Researcher: The target is a bacterial alpha/beta fold hydrolase: MSIAPTPRDVVMRDGTAELTRFRPVVANPGPVVLLVPSLINRWYVIDLHEEASLVKACVEAGLDTYCLDWGVPRDEDRYLNWDDVLARLGRAFRKVLRVTGEDKIGVLGYCMGGTLTGIYTALNPEHVASFVNLAGPFDFEHAGVLGEMTDPRWFDPEVIAQAGNVAPQQMQSGFVSMRPTSQISKWVSFANKAHDPVFRDSFEALDTWASDNIPFPGAAYVTYIKELYQENKLVKGEHWVHGKRVDLSQITCPTLTIATSSDHICPPLAAQGLHDSVGAEDKRMVTVKGGHVGAVVGSRAKTDLYPIITDFFLETLEKSPKKSRVALVDEPPKDPAPESVEVAEDAQKTSKASPKRRGGKS

The starting minibinder is: MSEEVKEWLRKFARKGTEREILYAEFDIIFYEHAAKKAQKNIDEEGMKEIIAYFEGMVEYNKAALAFLEELLKLL

Modelled complex:
């Protein structure tokens, strides 16, 4: 089973990061979305294999799908600070706007990517037409075990980052080590399923991703721990990026918060911090069954998670006529800019949305 | 159980054991740091118990590391 199997092209390189576009399965893809995974893991958890791919679900739903691959930091990236991380997200975001001709696009952030895209959206609401937070923490008062482990009475992120970039094992160590034998009993539990080659292939893909950890830029780590985990500045309106205050109430676009029920990385109440803070009239929150990673790549993800995301985007996004015309100039168009008829019909099949229209003089 | 499945299980038991060794090594460092920093606040309510917990976790992970290194030799 191939890891990251969805065909894609690099649109932009930015240091070690890459912005990618997944190849459409139709000639005239519909609305544009940017997927932003966590910067502390490899991006391909959202395209893990053929049967566990949020990316594939987006592409097959007819979305024009982009992803920011944060890449693997080098030693000199220890000096990339929090402002630099947000600037890199901003450059990728503006590149998508420019190549698509859209004024606003959809964005999904996963885990820390949810937190980062929430910060970006609050500072640049004119760029975001629809926002999905997938298990990304915002209210760090409810950060659970990670909040307790990073308590400033016994945790100093500057000491942790003193050698440069922070190793992924070091970031996770106090959390994972509460039960060192728990990993061994996980392997024993899997012995009962090891006769199934489909299970073995799925397990190998997940284990490859879990083992493919990347370091955290040391300067950005210090700000992340101090201002978010230790001081909870984001929901307090006390967090600043590029000299501008991050005010989550400035997020007024349709917003969907997705929590996972057994999430120890981002407890549901931490993710709910976004829902409680946005200024959107259309704000929704759902909780899906599963853990932080398991809900995204597990056997139920295709039925329980991916449709929630794709239906939300298809319901809340429009394809720009200008984008359709520009995007098809260099390709033989089958239809020079239909209102995404094929995508809209697929969305109507899966939608349960109430048909109540806002009263307006027509 | 087929030889193919036995080799697959051994491969991933070995990989899992190697990963747990790395985590135990880093947890020793984490809990040593946490104990030292917490010591500066020893007069705060409950801090002596918290420091004892961190010091216990250092010793626990040292023992776990020794066990895991022996287990790896068997895999």
């Amino acid at each position: 089973m191939s890891i990251a199997p969805t065909p894609r092209d690099v649109v932009m390189r930015d240091g070690t990061a890459e912005l990618t576009r997944f190849r459409p399965v139709v000639a005239n893809p519909g609305p544009v979305v940017l997927l932003v995974p966590s910067l502390i893991n490899r991006w391909y958890v959202i395209d893990l294999h053929e049967e566990a791919s949020l990316v594939k679900a987006c592409v097959e739903a007819g979305l024009d799908t982009y992803c920011l691959d944060w890449g693997v930091p080098r030693d000199e990236d220890r000096y990339l600070n929090w402002d630099d991380v947000l600037a890199r997200l901003g450059r990728a975001f503006r590149k998508v706007l420019r190549v698509t001709g859209e004024d606003k696009i959809g964005v999904l952030g996963y885990c820390m990517g949810g937190t980062l895209t929430g910060i970006y959206t609050a500072l640049n609401p004119e760029h975001v037409a629809s926002f999905v937070n997938l298990a990304g923490p915002f209210d760090f008062e409810h950060a659970g075990v990670l909040g307790e482990m990073t308590d400033p009475r016994w945790f100093d992120p500057e000491v942790i980052a003193q050698a440069g970039n922070v190793a992924p094992q070091q970031m996770q160590s106090g959390f994972v080590s509460m039960r060192p034998t728990s990993q061994i009993s996980k392997w024993v539990s899997f012995a009962n399923k090891a006769h199934d080659p489909v299970f073995r292939d799925s397990f190998e893909a997940l284990d490859t991703w879990a083992s493919d950890n990347i370091p955290f830029p040391g300067a950005a780590y210090v700000t992340y721990i101090k201002e978010l985990y230790q001081e909870n500045k984001l929901v307090k309106g006390e967090h600043w990026v590029h000299g501008k205050r991050v005010d989550l109430s400035q997020i007024t676009c349709p917003t969907l918060t997705i929590a996972t029920s057994s999430d120890h990385i981002c407890p549901p109440l931490a993710a709910q911090g976004l829902h409680d803070s946005v200024g959107a009239e259309d704000k929704r929150m759902v909780t899906v069954k599963g853990g932080h990673v398991g809900a995204v790549v597990g056997s139920r993800a295709k039925t329980d998670l991916y449709p929630i995301i794709t239906d939300f985007f298809l319901e809340t996004l429009e394809k720009s006529p200008k984008k359709s015309r520009v995007a098809l100039v260099d390709e033989p168009p089958k239809d020079p800019a239909p209102e995404s008829v094929e995508v809209a019909e697929d969305a109507q099949k899966t939608s349960k949305a109430s048909p109540k229209r806002r009263g307006g003089k027509s | 159980m087929s030889e193919e499945v036995k080799e697959w299980l051994r491969k991933f038991a070995r990989k899992g054991t190697e990963r747990e060794i790395l985590y135990a090594e880093f947890d020793i460092i984490f809990y040593e740091h946490a104990a030292k920093k917490a010591q500066k606040n020893i007069d705060e309510e409950g801090m002596k118990e918290i420091i004892a917990y961190f010091e216990g976790m250092v010793e626990y992970n040292k023992a776990a590391l020794a066990f895991l290194e022996e287990l790896l030799k068997l895999l």

Modeller: Every structure and binding effect discussed here is computed, not measured.

Researcher: What is the binder replacement Y60F predicted to do to binding?

Modeller: It leaves predicted binding about unchanged. Y60, on the binder's second helix, rests against target P180. Without the hydroxyl, F60 has no stable partner, which suggests that this contact contributes little. The starting design remains the template, the best design so far, on which each variant is built.

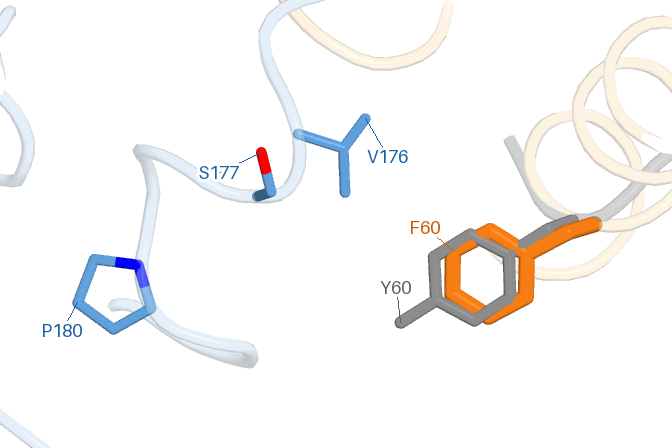
Y60F beside target V176, S177 and P180, with the old side chain gray, the new one orange and target residues blue. Dashes in these pictures mark polar contacts in a single prediction; the discussion ignores those that don't recur across predictions.

Researcher: Would you estimate that V5F+F30L improves, impairs or maintains binding?

Modeller: It likely maintains it, so the template stays. On the binder's first helix, F5 meets target A194 as valine does. L30 trades target M149 and F155 for Q170, while binder Y31 picks up M149, possibly compensating for the missing ring.

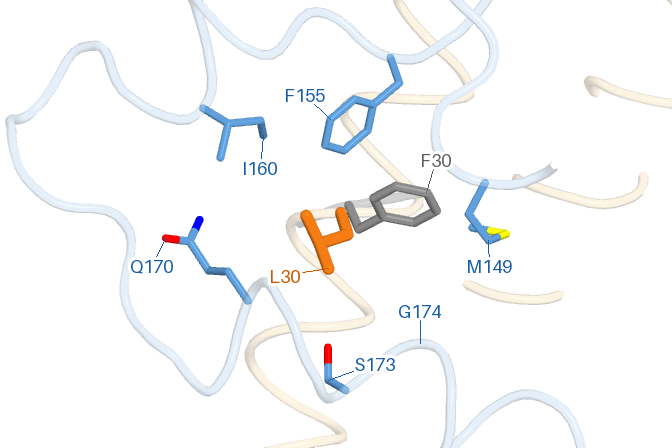
F30L with target M149, F155, I160, Q170, S173 and G174.

Researcher: Is W8K+A38W tolerated without loss of predicted affinity?

Modeller: No, predicted affinity falls sharply. In the template, binder W8 lies against target A194, F199, R200 and F203 and hydrogen-bonds to E204, while binder A38 only grazes target R153 and W154. The variant cannot be placed reliably, so its contacts are unknown. Lysine is plausibly a poor substitute for a broad ring, but the bulk at 38 may also hurt.

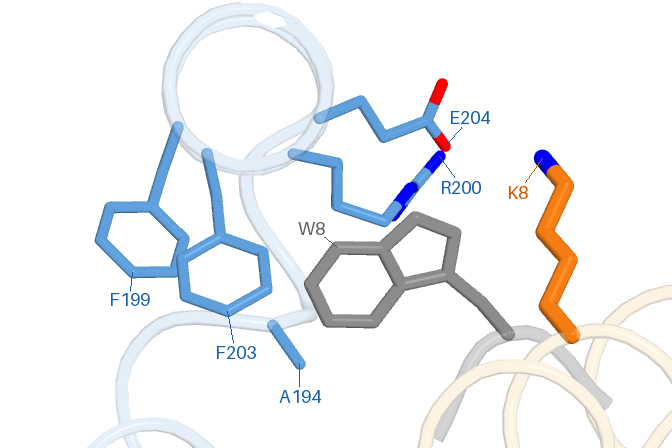
W8K overlaid on the template's pose, with target A194, F199, R200, F203 and E204.

Researcher: What happens to binding in the K15R+Y31E variant?

Modeller: It is expected to stay put. Arginine preserves the positive charge at binder position 15 and its salt bridge to target D207. Binder Y31 only brushes target G174 and S177, so little seems lost when E31 finds no lasting contact. Neither replacement is kept.

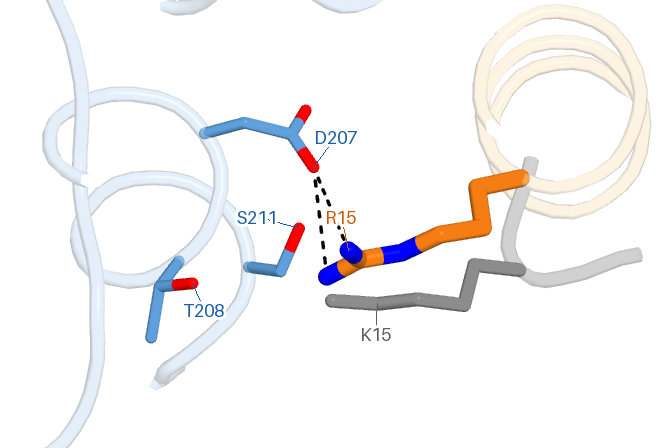
K15R with target D207, T208 and S211.

Researcher: Would K15Y+E20T make a stronger or weaker binder?

Modeller: Neither; it is predicted to be comparable. Binder position 15 gives up its salt bridge to target D207, and the shorter T20 hardly reaches target Q183, which E20 lies against. Both contacts appear dispensable here, and the template is unchanged.

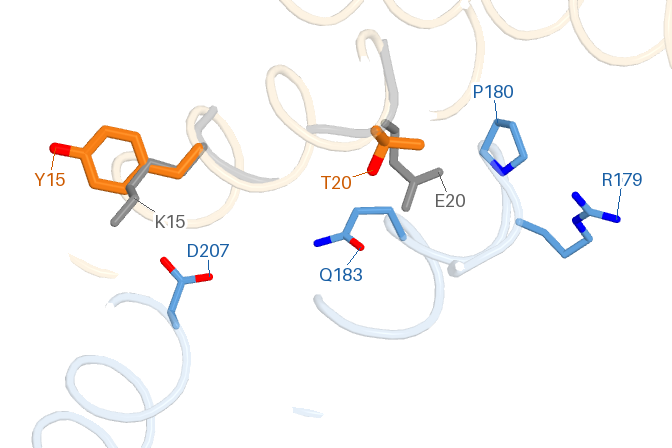
K15Y+E20T with target R179, P180, Q183 and D207.

Researcher: Explain what V5L+H33Y does to binding.

Modeller: It leaves modelled binding much the same. The longer L5 reaches beyond target A194 to H195 and R200. Y33 stays against target V159 but lacks histidine's hydrogen bond to the D156 backbone. Binder E44 gains a salt bridge to target R153 as binder E4 loses one to target R200. These changes may cancel, and the template stands.

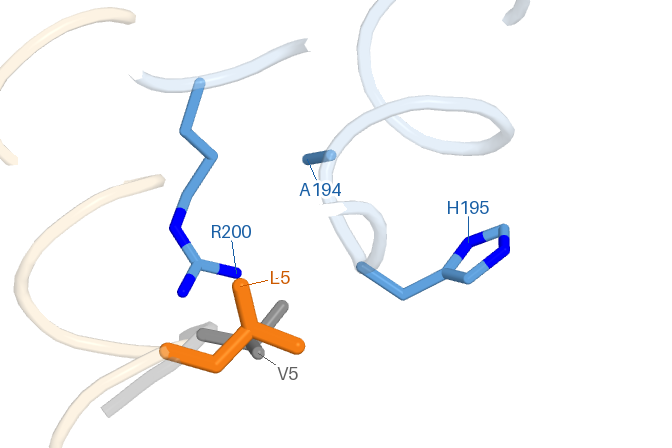
V5L with target A194, H195 and R200.

Researcher: Estimate whether F26G improves, impairs or maintains binding.

Modeller: It improves predicted binding, and this variant becomes the template. F26, in the first helix, leans on target Q169 and Q170, whereas glycine only skims Q169 and S173. Binder H33 gains contact with target F155 and D156, although binder Y23 loses its hydrogen bond to target Q172 and binder K37 leaves target R153. Removing a bulky ring from this polar patch may let the helix settle better.

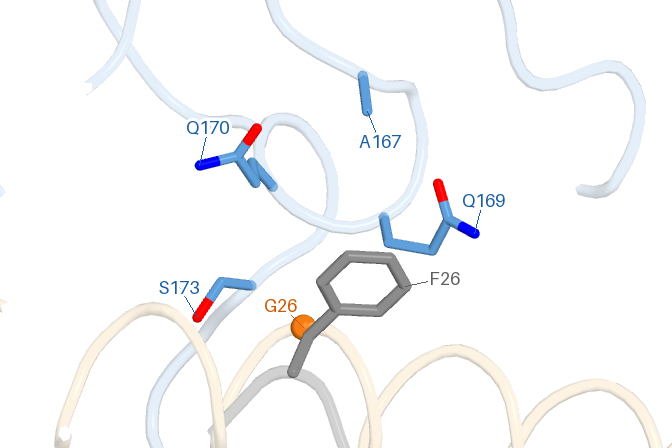
F26G with target A167, Q169, Q170 and S173.

Researcher: Does the new template tolerate F12I+M47R without loss of predicted affinity?

Modeller: Yes, with computed affinity about unchanged, so the pair is not adopted. I12 retains target F190 and F203 but loses W187. R47 gives up methionine's contact with target R153, perhaps because like charges repel. A new salt bridge from binder K37 to target D156 may offset those losses.

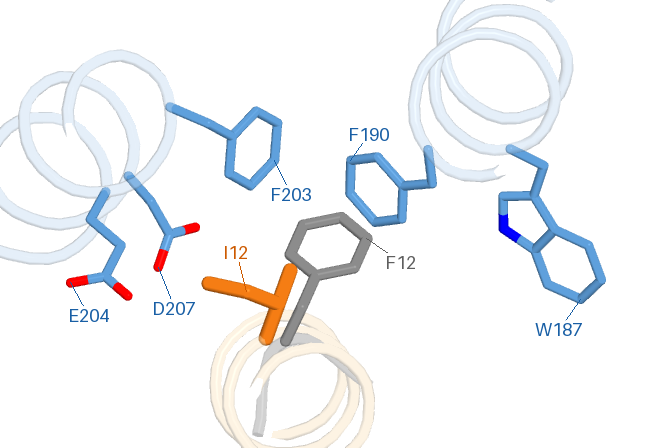
F12I with target W187, F190, F203, E204 and D207.

Researcher: What happens to binding with A38G?

Modeller: It is predicted to go down, so alanine stays. Its faint contact with target R153 and W154 disappears and the binder shifts. Binder F30 loses target M149, and binder D27 its hydrogen bond to the target G174 backbone, despite new contacts near the binder's N-terminus. Glycine may loosen the helix here, though its benefit at 26 shows that any such cost depends on position.

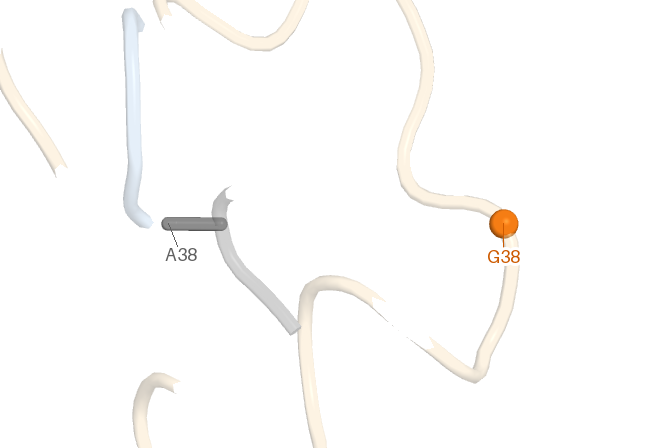
A38G with the template overlaid on the variant's pose and no target residue near enough to draw.

Researcher: Would you call A34N+M47Y a stronger or weaker binder?

Modeller: Weaker, by prediction, and it is set aside. N34 keeps alanine's contact with target W154 and adds a hydrogen bond to its backbone, while Y47 meets target R153 as methionine does. Binder N41 loses its hydrogen bond to the R153 backbone, but that also happens harmlessly with F12I+M47R. The contacts do not readily explain the decline.

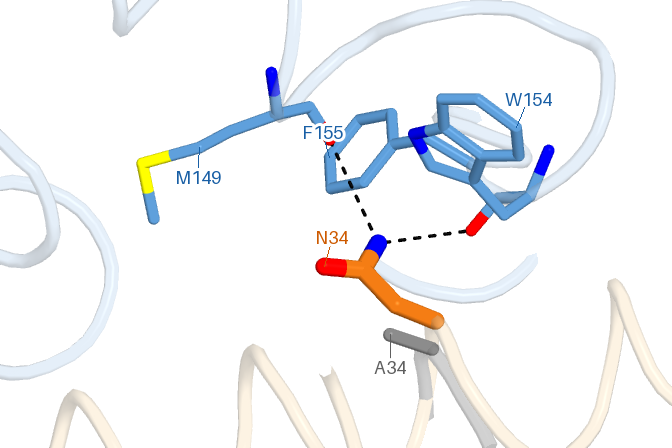
A34N with target M149, W154 and F155.

Researcher: What does E44L do to binding?

Modeller: It leaves computed binding essentially as it is. In the binder's loop, leucine settles against target R153, which glutamate scarcely reaches. The added contact brings no evident benefit, so the template keeps E44.

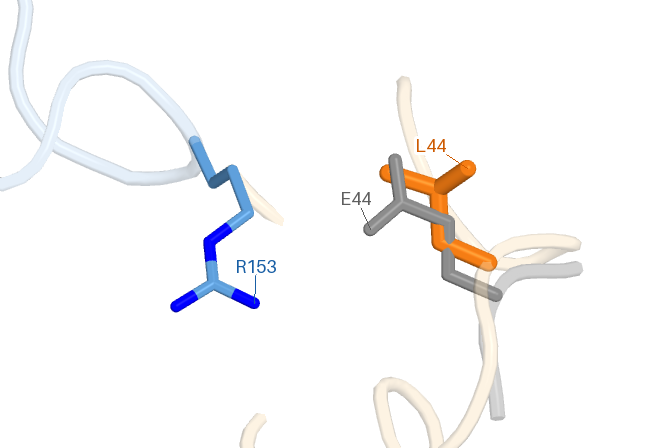
E44L with target R153.

Researcher: Do you expect W8Y+A34L to improve, impair or maintain binding?

Modeller: I expect it to impair binding greatly, so neither replacement is kept. Y8 still hydrogen-bonds to target E204 and gains F190, but loses tryptophan's contacts with A194 and F203. L34 touches target F155 as well as W154. The binder shifts, breaking the salt bridge from its E4 to target R200. The smaller ring at 8, crowding at 34, or both could be responsible.

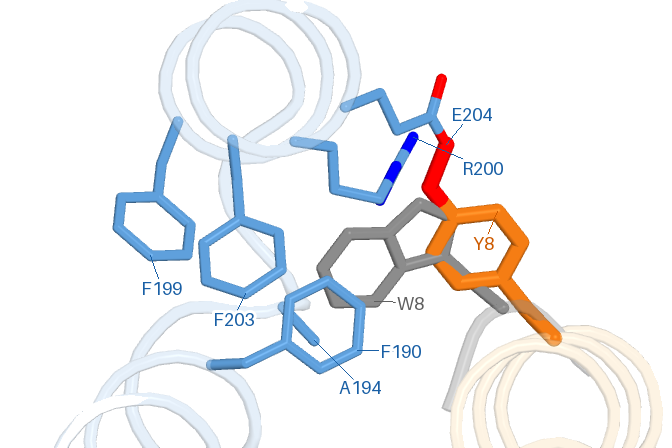
W8Y with target F190, A194, F199, R200, F203 and E204.

Researcher: Is F12M+F30Y tolerated without loss of modelled affinity?

Modeller: Yes, and modelled affinity even improves, so both enter the template. Y30 preserves the ring's contacts with target M149 and F155 and adds a hydrogen bond to the M149 backbone. The flexible M12 lies against target F203 and E204, where phenylalanine meets W187, F190 and F203. The new hydrogen bond is a plausible cause, but neither replacement is assessed alone.

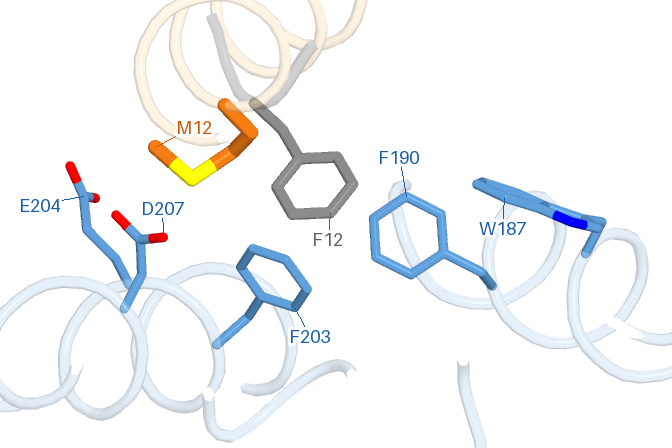
F12M with target W187, F190, F203, E204 and D207.

Researcher: What happens to binding in the I29A variant?

Modeller: It is predicted to hold steady. Binder I29 rests on target Q170, which the shorter alanine hardly reaches, and the binder shifts position. That contact seems optional, but with no gain the template retains isoleucine.

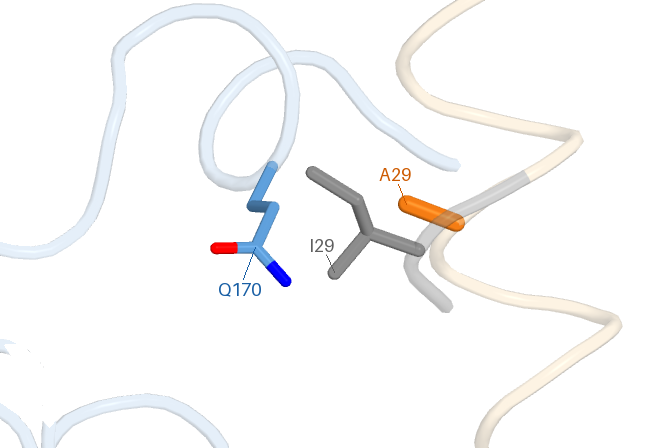
I29A with target Q170.

Researcher: Would L9F+E20Q give a stronger or weaker binder?

Modeller: Neither; the prediction is comparable and the template stays. F9 adds target W187 and A191 to leucine's contacts with F190 and A194. Neutral Q20 loses the salt bridge that E20 makes to target R179 in this template. Broader hydrophobic contact may balance the lost charge pair.

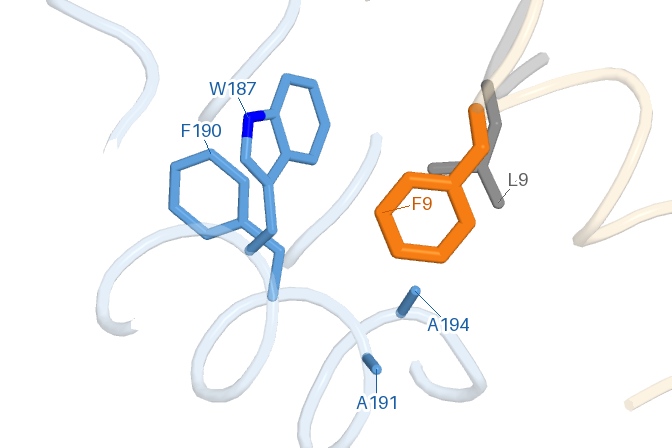
L9F with target W187, F190, A191 and A194.

Researcher: Explain what K37Q+I50K does to binding.

Modeller: It enhances predicted binding, and both are kept. Q37 holds lysine's contact with target W154 and adds D156. On the second helix, K50 lies against W154 as isoleucine does and also forms a salt bridge to target E148. Lysine's hydrocarbon stem and charged tip seem suited to that double role, though the gain belongs to the pair.

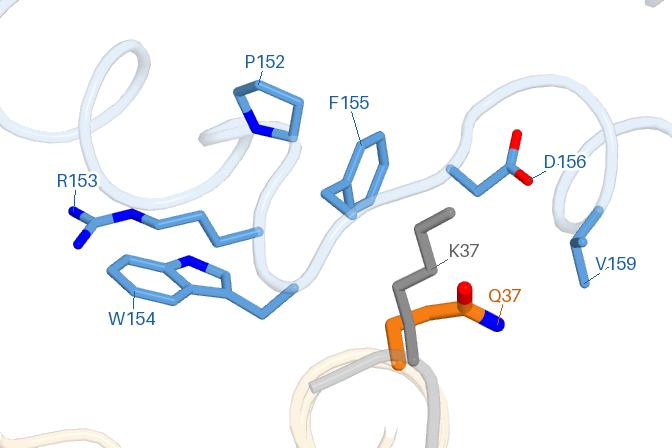
K37Q with target P152, R153, W154, F155, D156 and V159.

Researcher: Which design is best overall?

Modeller: The one carrying F12M+F26G+F30Y+K37Q+I50K. It is predicted to bind far better than the start, with a confidently modelled interface: MSEEVKEWLRKMARKGTEREILYAEGDIIYYEHAAKQAQKNIDEEGMKEKIAYFEGMVEYNKAALAFLEELLKLL

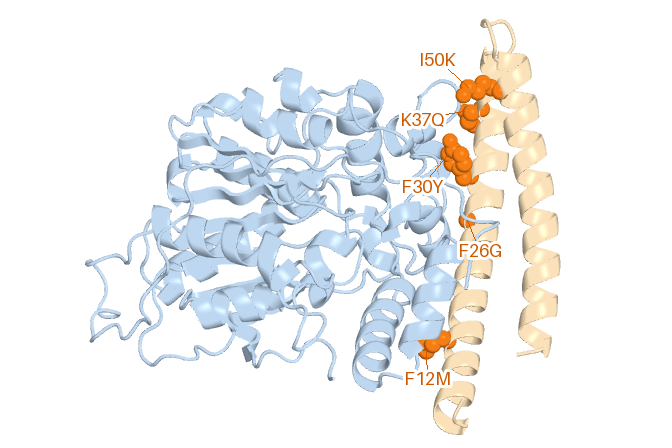
The final complex, with the target pale blue, the binder pale orange and side chains that differ from the start as orange spheres.

Researcher: What does this target want from a binder?

Modeller: The predictions favor covering two largely hydrophobic patches. At target F190, A194 and F203, they favor binder W8, which also hydrogen-bonds to target E204, supported by nonpolar side chains of varying size at 5, 9 and 12. At target M149, W154 and F155, the best design uses a hydrogen-bonding tyrosine at 30, histidine at 33, a small alanine at 34, glutamine at 37 and phenylalanine at 54, with lysine at 50 reaching target E148.

Between the patches, glycine is favored over phenylalanine at binder position 26. Binder E4, K11, K15, R19 and E20 supply salt bridges, though those from 4, 15 and 20 can be lost in variants that fare about equally.

The predictions argue against glycine at 38. They also suggest avoiding lysine or tyrosine at 8 and larger side chains at 34, although that evidence comes only from paired replacements.